# Fitting a minibinder to a Streptomyces monooxygenase family protein

The starting design is an 85-residue helical minibinder that rests helices 1 and 2 on a mostly helical patch of its target, an antibiotic biosynthesis monooxygenase family protein from Streptomyces.

Target sequence: MTDDGITLIDAWEVPEDRIDESLARWRERVGLIHTAPGFRDARLHRGLHPESRLGLVNVAHWDSVEARDEALAHPAFTASAATAAGYATVHGGWYQVAAAFRTERIDAKVDDASIRSPLGIVPLQPFGTYTGSSKRW

Starting binder: SEDEEVVEALVRMFRIDLRTLYKDLVKAGAFGGDKAGLYAALVEFMERSLEQAIEELKENGYDLAEESRQEVKERLRKIIEEILQ

Predicted complex (target, then binder):
Amino acid sequence: MTDDGITLIDAWEVPEDRIDESLARWRERVGLIHTAPGFRDARLHRGLHPESRLGLVNVAHWDSVEARDEALAHPAFTASAATAAGYATVHGGWYQVAAAFRTERIDAKVDDASIRSPLGIVPLQPFGTYTGSSKRW
Amino acid sequence: SEDEEVVEALVRMFRIDLRTLYKDLVKAGAFGGDKAGLYAALVEFMERSLEQAIEELKENGYDLAEESRQEVKERLRKIIEEILQ
Repeated sequence: MTDDGITLIDAWEVPEDRIDESLARWRERVGLIHTAPGFRDARLHRGLHPESRLGLVNVAHWDSVEARDEALAHPAFTASAATAAGYATVHGGWYQVAAAFRTERIDAKVDDASIRSPLGIVPLQPFGTYTGSSKRW
Repeated sequence: SEDEEVVEALVRMFRIDLRTLYKDLVKAGAFGGDKAGLYAALVEFMERSLEQAIEELKENGYDLAEESRQEVKERLRKIIEEILQ
């Protein structure tokens, strides 16, 4: 019940001709921290609509905000953030699961229409939001 | 060592930056394709960006050793040469 962790959601306004560079940067930067204590997973999503201002969306899961802060404190991560032109605007923040549903599945061996309850609703824990240049991303 | 990890991070990220700048310069027809001009532009970019990165590290309490700074420069110059081959 208390192991839902924290979700980081970052949305990037990235010029179309900088998407590939942004993917490469993201790969290298996550490579520095994906073994850090408290890292769970991260997925970078590419926008499907050609007119979308938010060309990339990162969704990452951590044990806690503090765990991520500790992982990012390493000088190698600071160095990786310090190297680029700020061609994108990043909008992001921390989220906690407030409500959830998942697909109900019927076991083929048992023709039982029982439906599993959705996950419980948890209180929101607003940690903060940010908007900024991604020149170091 | 921490310096070694920092050097690797800088080189890996600056490689991305240098390849991107090279592509942009070629697309714009910069220097008429002259490799000496392209080399100079890439080196200037690398040195300016490294100075900025060193400043950022210091602001966060990390002073990269002079030998490590020179290692980054040497490795990045080799990468620039590779890009221009």

Helix 1 runs from the target's H74 and P75 to its charged R18, E21, R25 and E28, while helix 2 covers target T78, A79 and A82. All structures and binding changes here are computed predictions, unconfirmed by measurement. Edits always name binder residues, and each candidate is built from and compared with the best design so far.

## The two contacting helices

Problem: What does R15K/A40G do?

Solution: Predicted affinity is essentially unchanged. Neither position holds a steady target contact before or after, and the starting design stays.

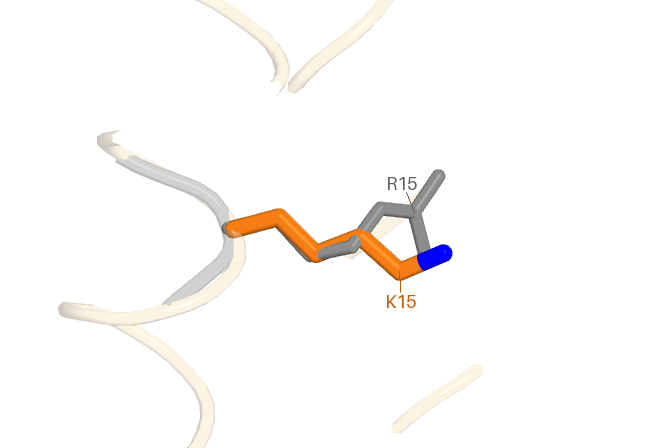
R15K, with no target residue near enough to draw; close-ups show old side chains in gray, new ones in orange and target residues in blue. Each close-up shows one of several predicted models, with close polar atoms joined by dashes; some don't hold up in repeat predictions, and the text doesn't count them.

Problem: How does A9V/Y62V compare?

Solution: Predicted binding stays level. V9 reaches beyond target A76 to L32, A79 and S80, and V62 still touches target P75. The extra contacts bring no net gain, so neither edit is kept.

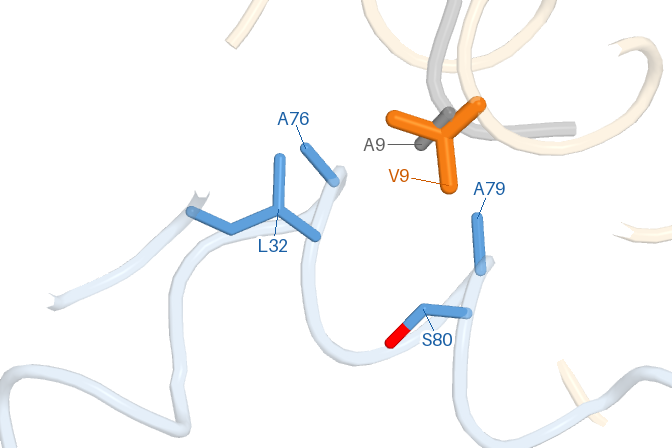
A9V beside target L32, A76, A79 and S80.

Problem: What follows from E2L/D34K/E56V?

Solution: Predicted affinity is higher, and all three edits carry forward. L2 adds target H74 to its P75 contact, V56 keeps target A82, and K34 lies off the interface. Binder K23 also gains a salt bridge with target E21. Replacing glutamates with nonpolar side chains plausibly suits these uncharged partners, though no edit is isolated.

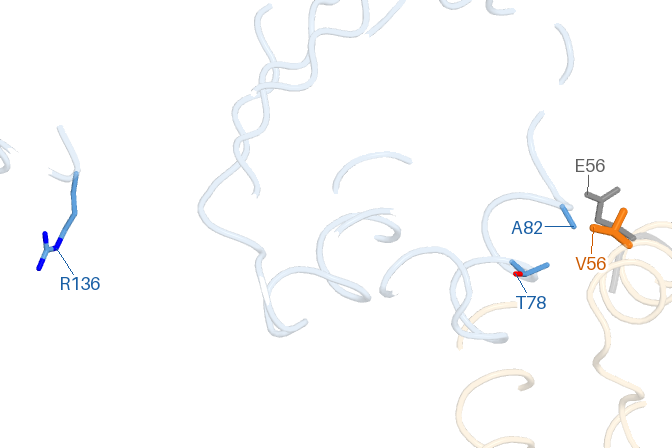
E56V with target T78, A82 and R136.

Problem: What about M13A/F45S/N60R?

Solution: This set is predicted to boost binding and is adopted. M13 lay against target R25, E28, R29, S80 and T83, whereas A13 retains only R25. R60 adds a hydrogen bond to target T78, and position 45 makes no steady contact. The smaller residue may let the helix settle, or the new bond may help.

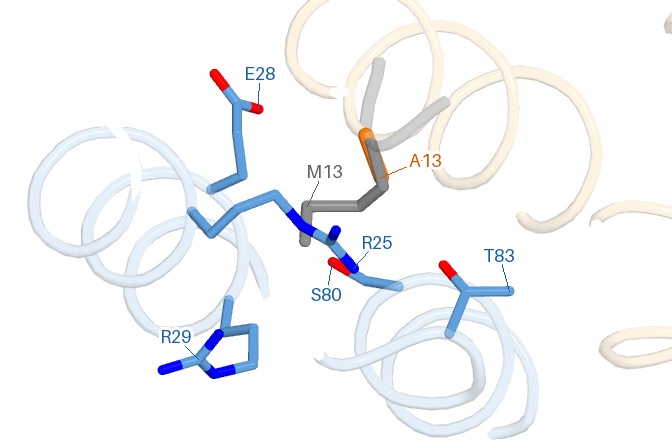
M13A among target R25, E28, R29, S80 and T83.

## The middle of the binding face

Problem: How does A9V/R12K/L57Y fare?

Solution: Predicted affinity is far lower, with no reliable placement of the binder. Previously, R12 paired with target E28 and L57 rested on target P75, T78 and A79. Tyrosine may be too bulky there, but the other edits could contribute.

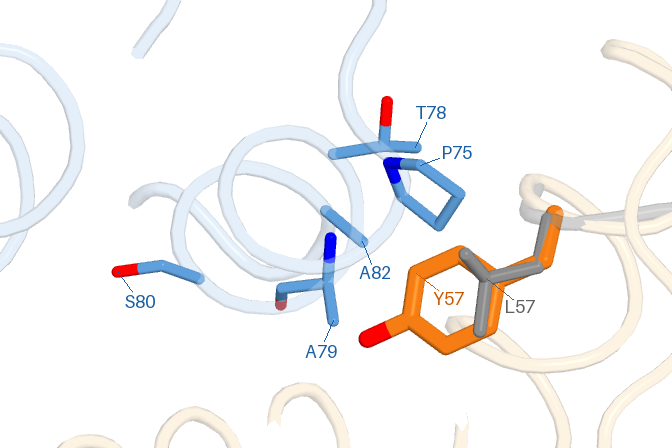
L57Y, overlaid on the earlier pose, with target P75, T78, A79 and A82.

Problem: What happens with A9V/A13F?

Solution: The pair is predicted to diminish binding sharply. V9 spreads as before, and F13 reaches from target R25 to E28, R29, L32, S80 and T83. Meanwhile binder K23 loses target E21 and binder L57 loses target P75. The added bulk seems to displace contacts elsewhere.

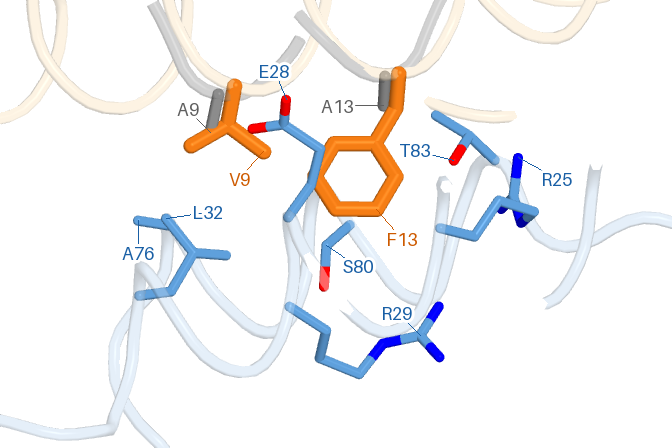
A13F and A9V near target R25, E28, L32, A76 and S80.

Problem: What is the effect of I16H/S49T?

Solution: Predicted affinity falls steeply. I16 sat on target A24 and R25, while H16 trades A24 for E28, and T49 picks up target T83. A polar ring is probably a poor substitute for isoleucine against alanine and the hydrocarbon stem of arginine.

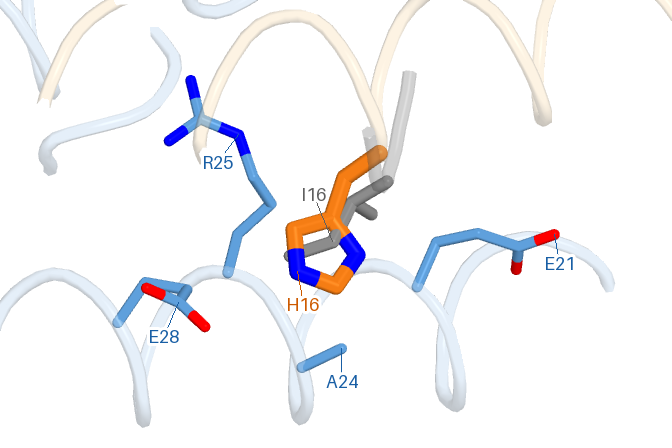
I16H with target E21, A24, R25 and E28.

Problem: Does I16L/L57I/Y62E change the prediction?

Solution: Yes, predicted affinity is much lower, and the binder's position becomes uncertain. Swapping leucine and isoleucine preserves size but moves the branch point, which may spoil the fit on target A24 and R25 or around target A79. E62 also puts a charge where a ring met target P75.

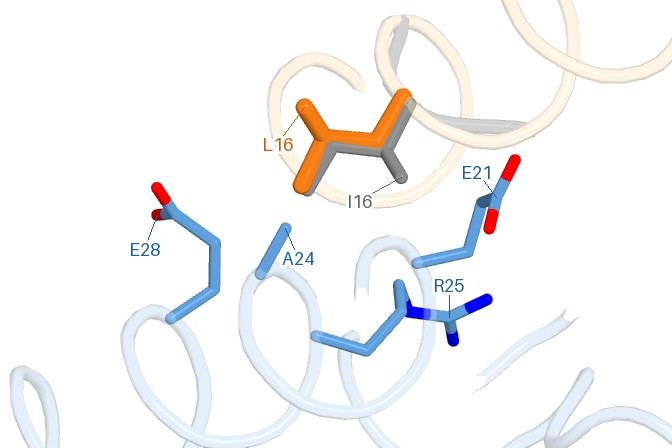
I16L, overlaid on the earlier pose, with target E21, A24, R25 and E28.

## The charged edge and the periphery

Problem: Where does K23R/L76A lead?

Solution: Predicted affinity is higher, and both edits are retained. R23 keeps the salt bridge to target E21, and binder position 76, in helix 3, stays off the interface. Binder A9, S49 and A53 gain target L32, T83 and A79, respectively. Arginine's broad charged group may hold glutamate more steadily, or A76 may adjust the binder's fold.

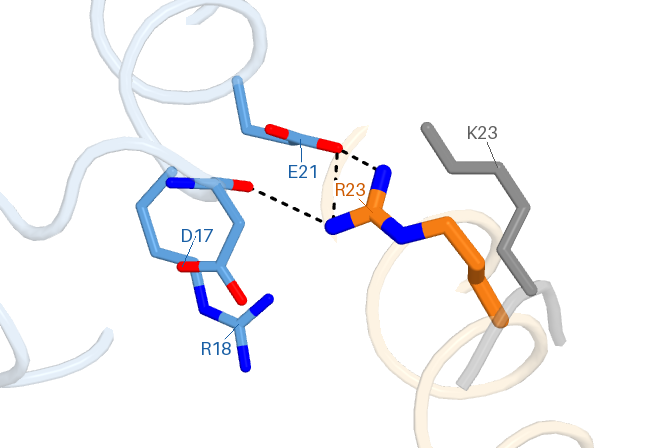
K23R near target D17, R18 and E21.

Problem: And R23K/R60H/A76L?

Solution: These edits are predicted to diminish binding. K23 no longer holds target E21, and binder S49 and A53 lose their recent contacts, while H60 still touches target T78. Undoing the previous pair plausibly explains the decline, leaving histidine's role unclear.

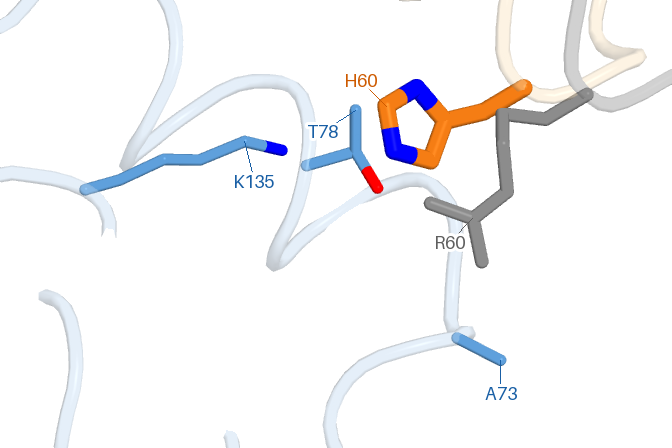
R60H with target A73, T78 and K135.

## Across helices 1 and 2

Problem: What does R12H/A13V/L57T do?

Solution: Predicted affinity is far lower, and no dependable complex emerges. Histidine is shorter than arginine and mostly neutral, so it probably cannot sustain the bridge to target E28. V13 adds bulk near target R25, and T57 offers less nonpolar surface to target A79.

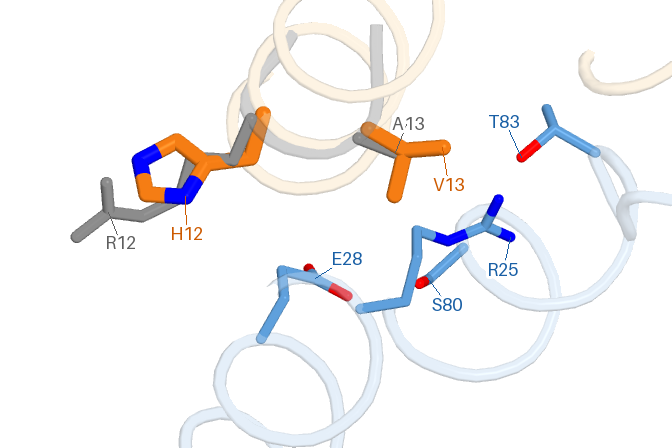
A13V and R12H near target R25, E28, S80 and T83.

Problem: How does V6R/L57Y compare?

Solution: Predicted binding drops heavily, without a trustworthy pose. R6 puts a long, charged side chain where valine met target P75. Tyrosine at 57 again accompanies a large loss, though never on its own.

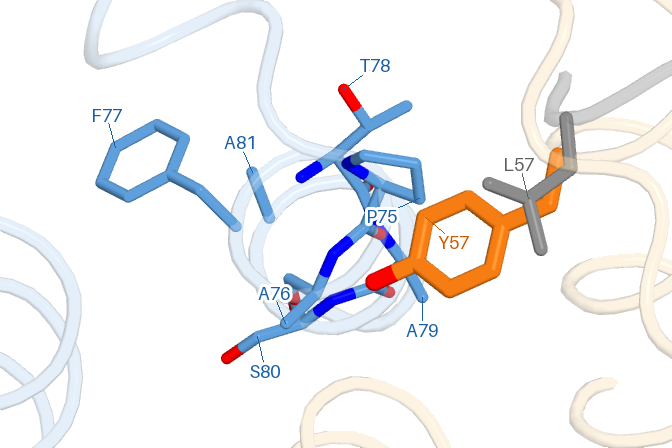
L57Y, overlaid on the earlier pose, with target P75, T78 and A79.

Problem: What comes of A9I/L10M?

Solution: The pair is predicted to diminish binding greatly, leaving the docking unresolved. A9 fitted against target L32 and A76, and L10 against target A79. Longer side chains may hold these closely approaching helices apart.

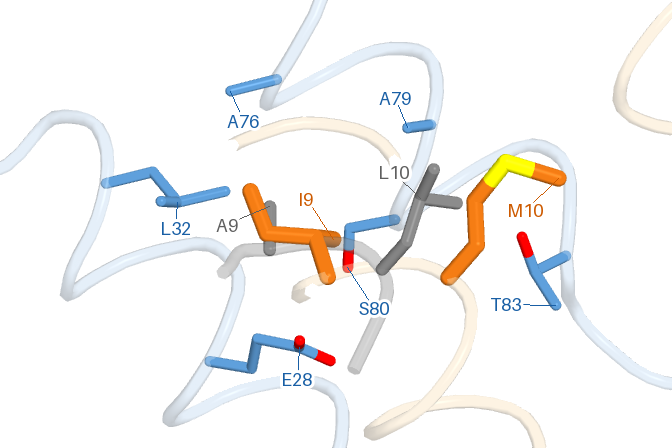
A9I and L10M near target L32, A76, A79 and S80.

Problem: How does L10F/R23S/Q52R fare?

Solution: Predicted affinity is much lower. F10 moves from target A79 to T83, and S23 loses target E21. R52 gains a hydrogen bond to the backbone of target A82, but binder E5 loses its bond to target H74 and binder R12 its bridge to target E28. The new bond apparently cannot offset these losses.

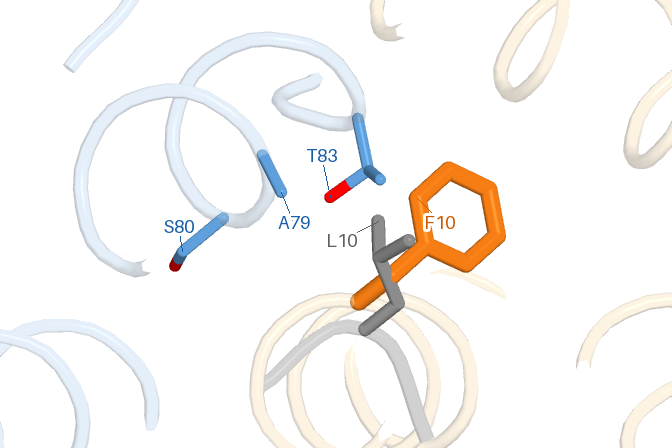
L10F with target A79, S80 and T83.

Problem: What follows from L2T/I16T/Q52Y?

Solution: Predicted affinity is lower. T2 touches target P75, and Y52 settles on target A82. T16 leaves target A24 and hydrogen-bonds to target E28, which loses its salt bridge with binder R12. Threonine may be competing for that glutamate while giving up nonpolar packing.

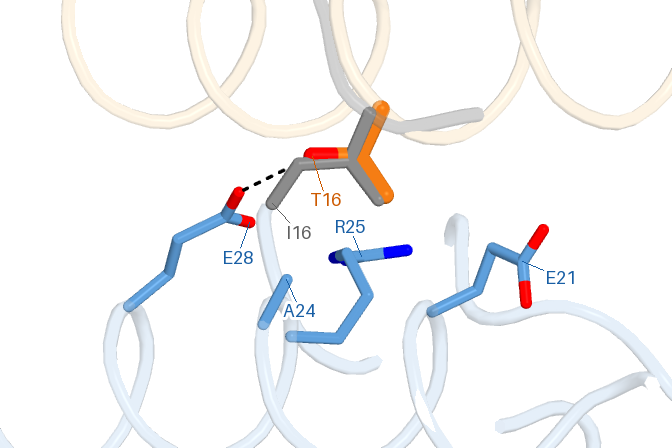
I16T with target E21, A24, R25 and E28.

Problem: What about A13G/F14W/L57M?

Solution: Predicted affinity is about the same, so the best design so far stands. G13 grazes target R25, W14 keeps target T83, and M57 holds target T78 and A79 but not P75. Flexible methionine may adapt where more rigid shapes cannot.

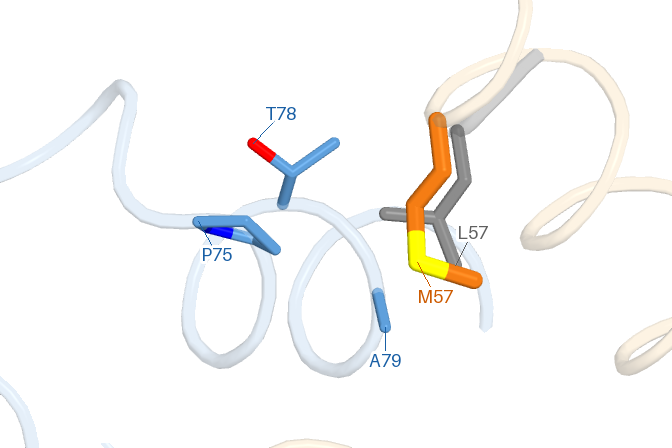
L57M against target P75, T78 and A79.

Problem: What happens with A9V/D17G?

Solution: Predicted binding weakens drastically, and the model cannot place the binder with confidence. G17 removes the carboxylate that paired with target R25 and may loosen helix 1. Valine at 9 was tolerated in an earlier background, so it may contribute without being the whole cause.

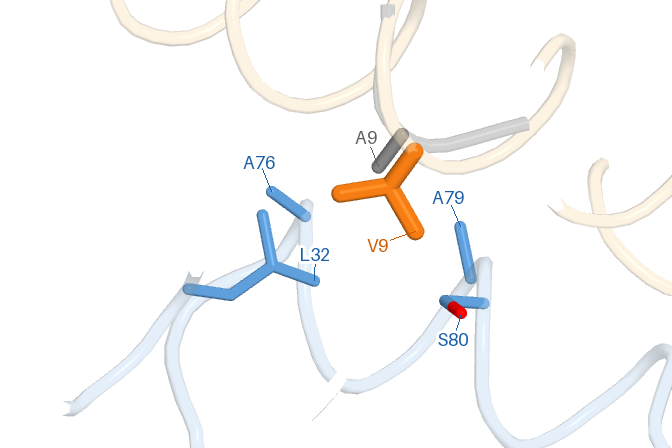
A9V, overlaid on the earlier pose, with target L32, A76, A79 and S80.

Problem: What is the effect of V6F/A9I/L57V?

Solution: Predicted affinity is far lower, with no settled binding mode. F6 and I9 add bulk facing target P75 and A76, while V57 shortens the side chain over target A79. Crowding and a gap could both matter.

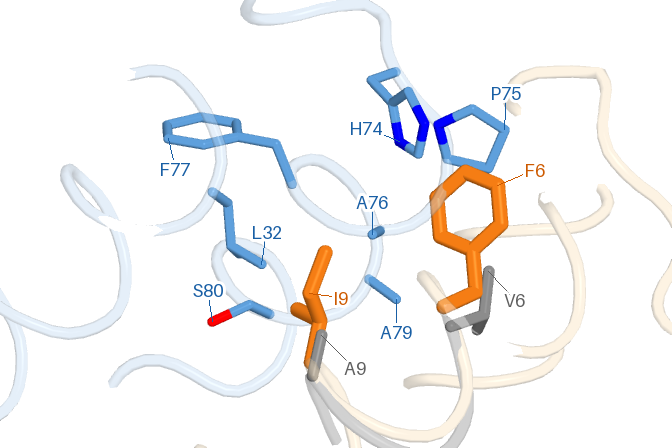
A9I and V6F, overlaid on the earlier pose, with target L32, H74, P75 and A76.

## What this target wants

The best design overall combines E2L/D34K/E56V, M13A/F45S/N60R and K23R/L76A. Its predicted affinity is far higher than the start's, and its interface is modelled with confidence.

Final binder: SLDEEVVEALVRAFRIDLRTLYRDLVKAGAFGGKKAGLYAALVESMERSLEQAIEVLKERGYDLAEESRQEVKERARKIIEEILQ

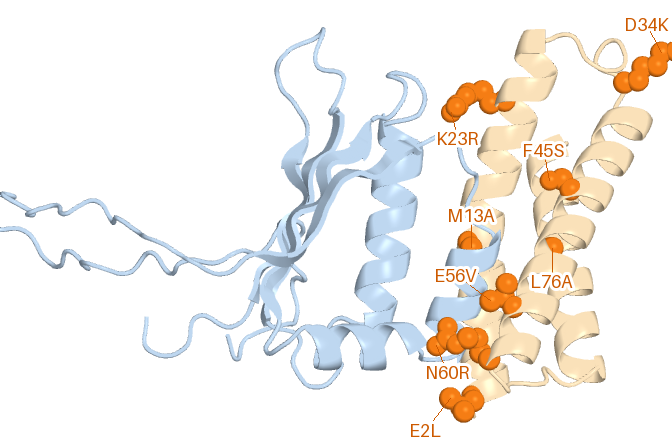
The final complex, with the target in pale blue, the binder in pale orange and side chains that differ from the start as orange spheres.

The predictions favor a closely fitted nonpolar center. Binder V6, L10, V56 and L57 cover target P75, T78, A79 and A82, and binder I16 rests on target A24 and R25. Binder positions 9 and 13 appear best kept small, as alanines. Aromatic residues at binder 14 and 62 meet target T83 and P75.

Around that center, the favored design matches charges: binder R12, D17, R23 and D24 pair with target E28, R25, E21 and R18, respectively. Binder E5 hydrogen-bonds to target H74, and binder R60 lies on target T78.

The predictions discourage bulky residues at binder 6, 9, 10 and 13, polar replacements at 16, tyrosine or beta-branched residues at 57, and edits that break salt bridges. Because every candidate combines edits, these preferences are inferences, but they suggest that preserving the fit matters more than adding contacts.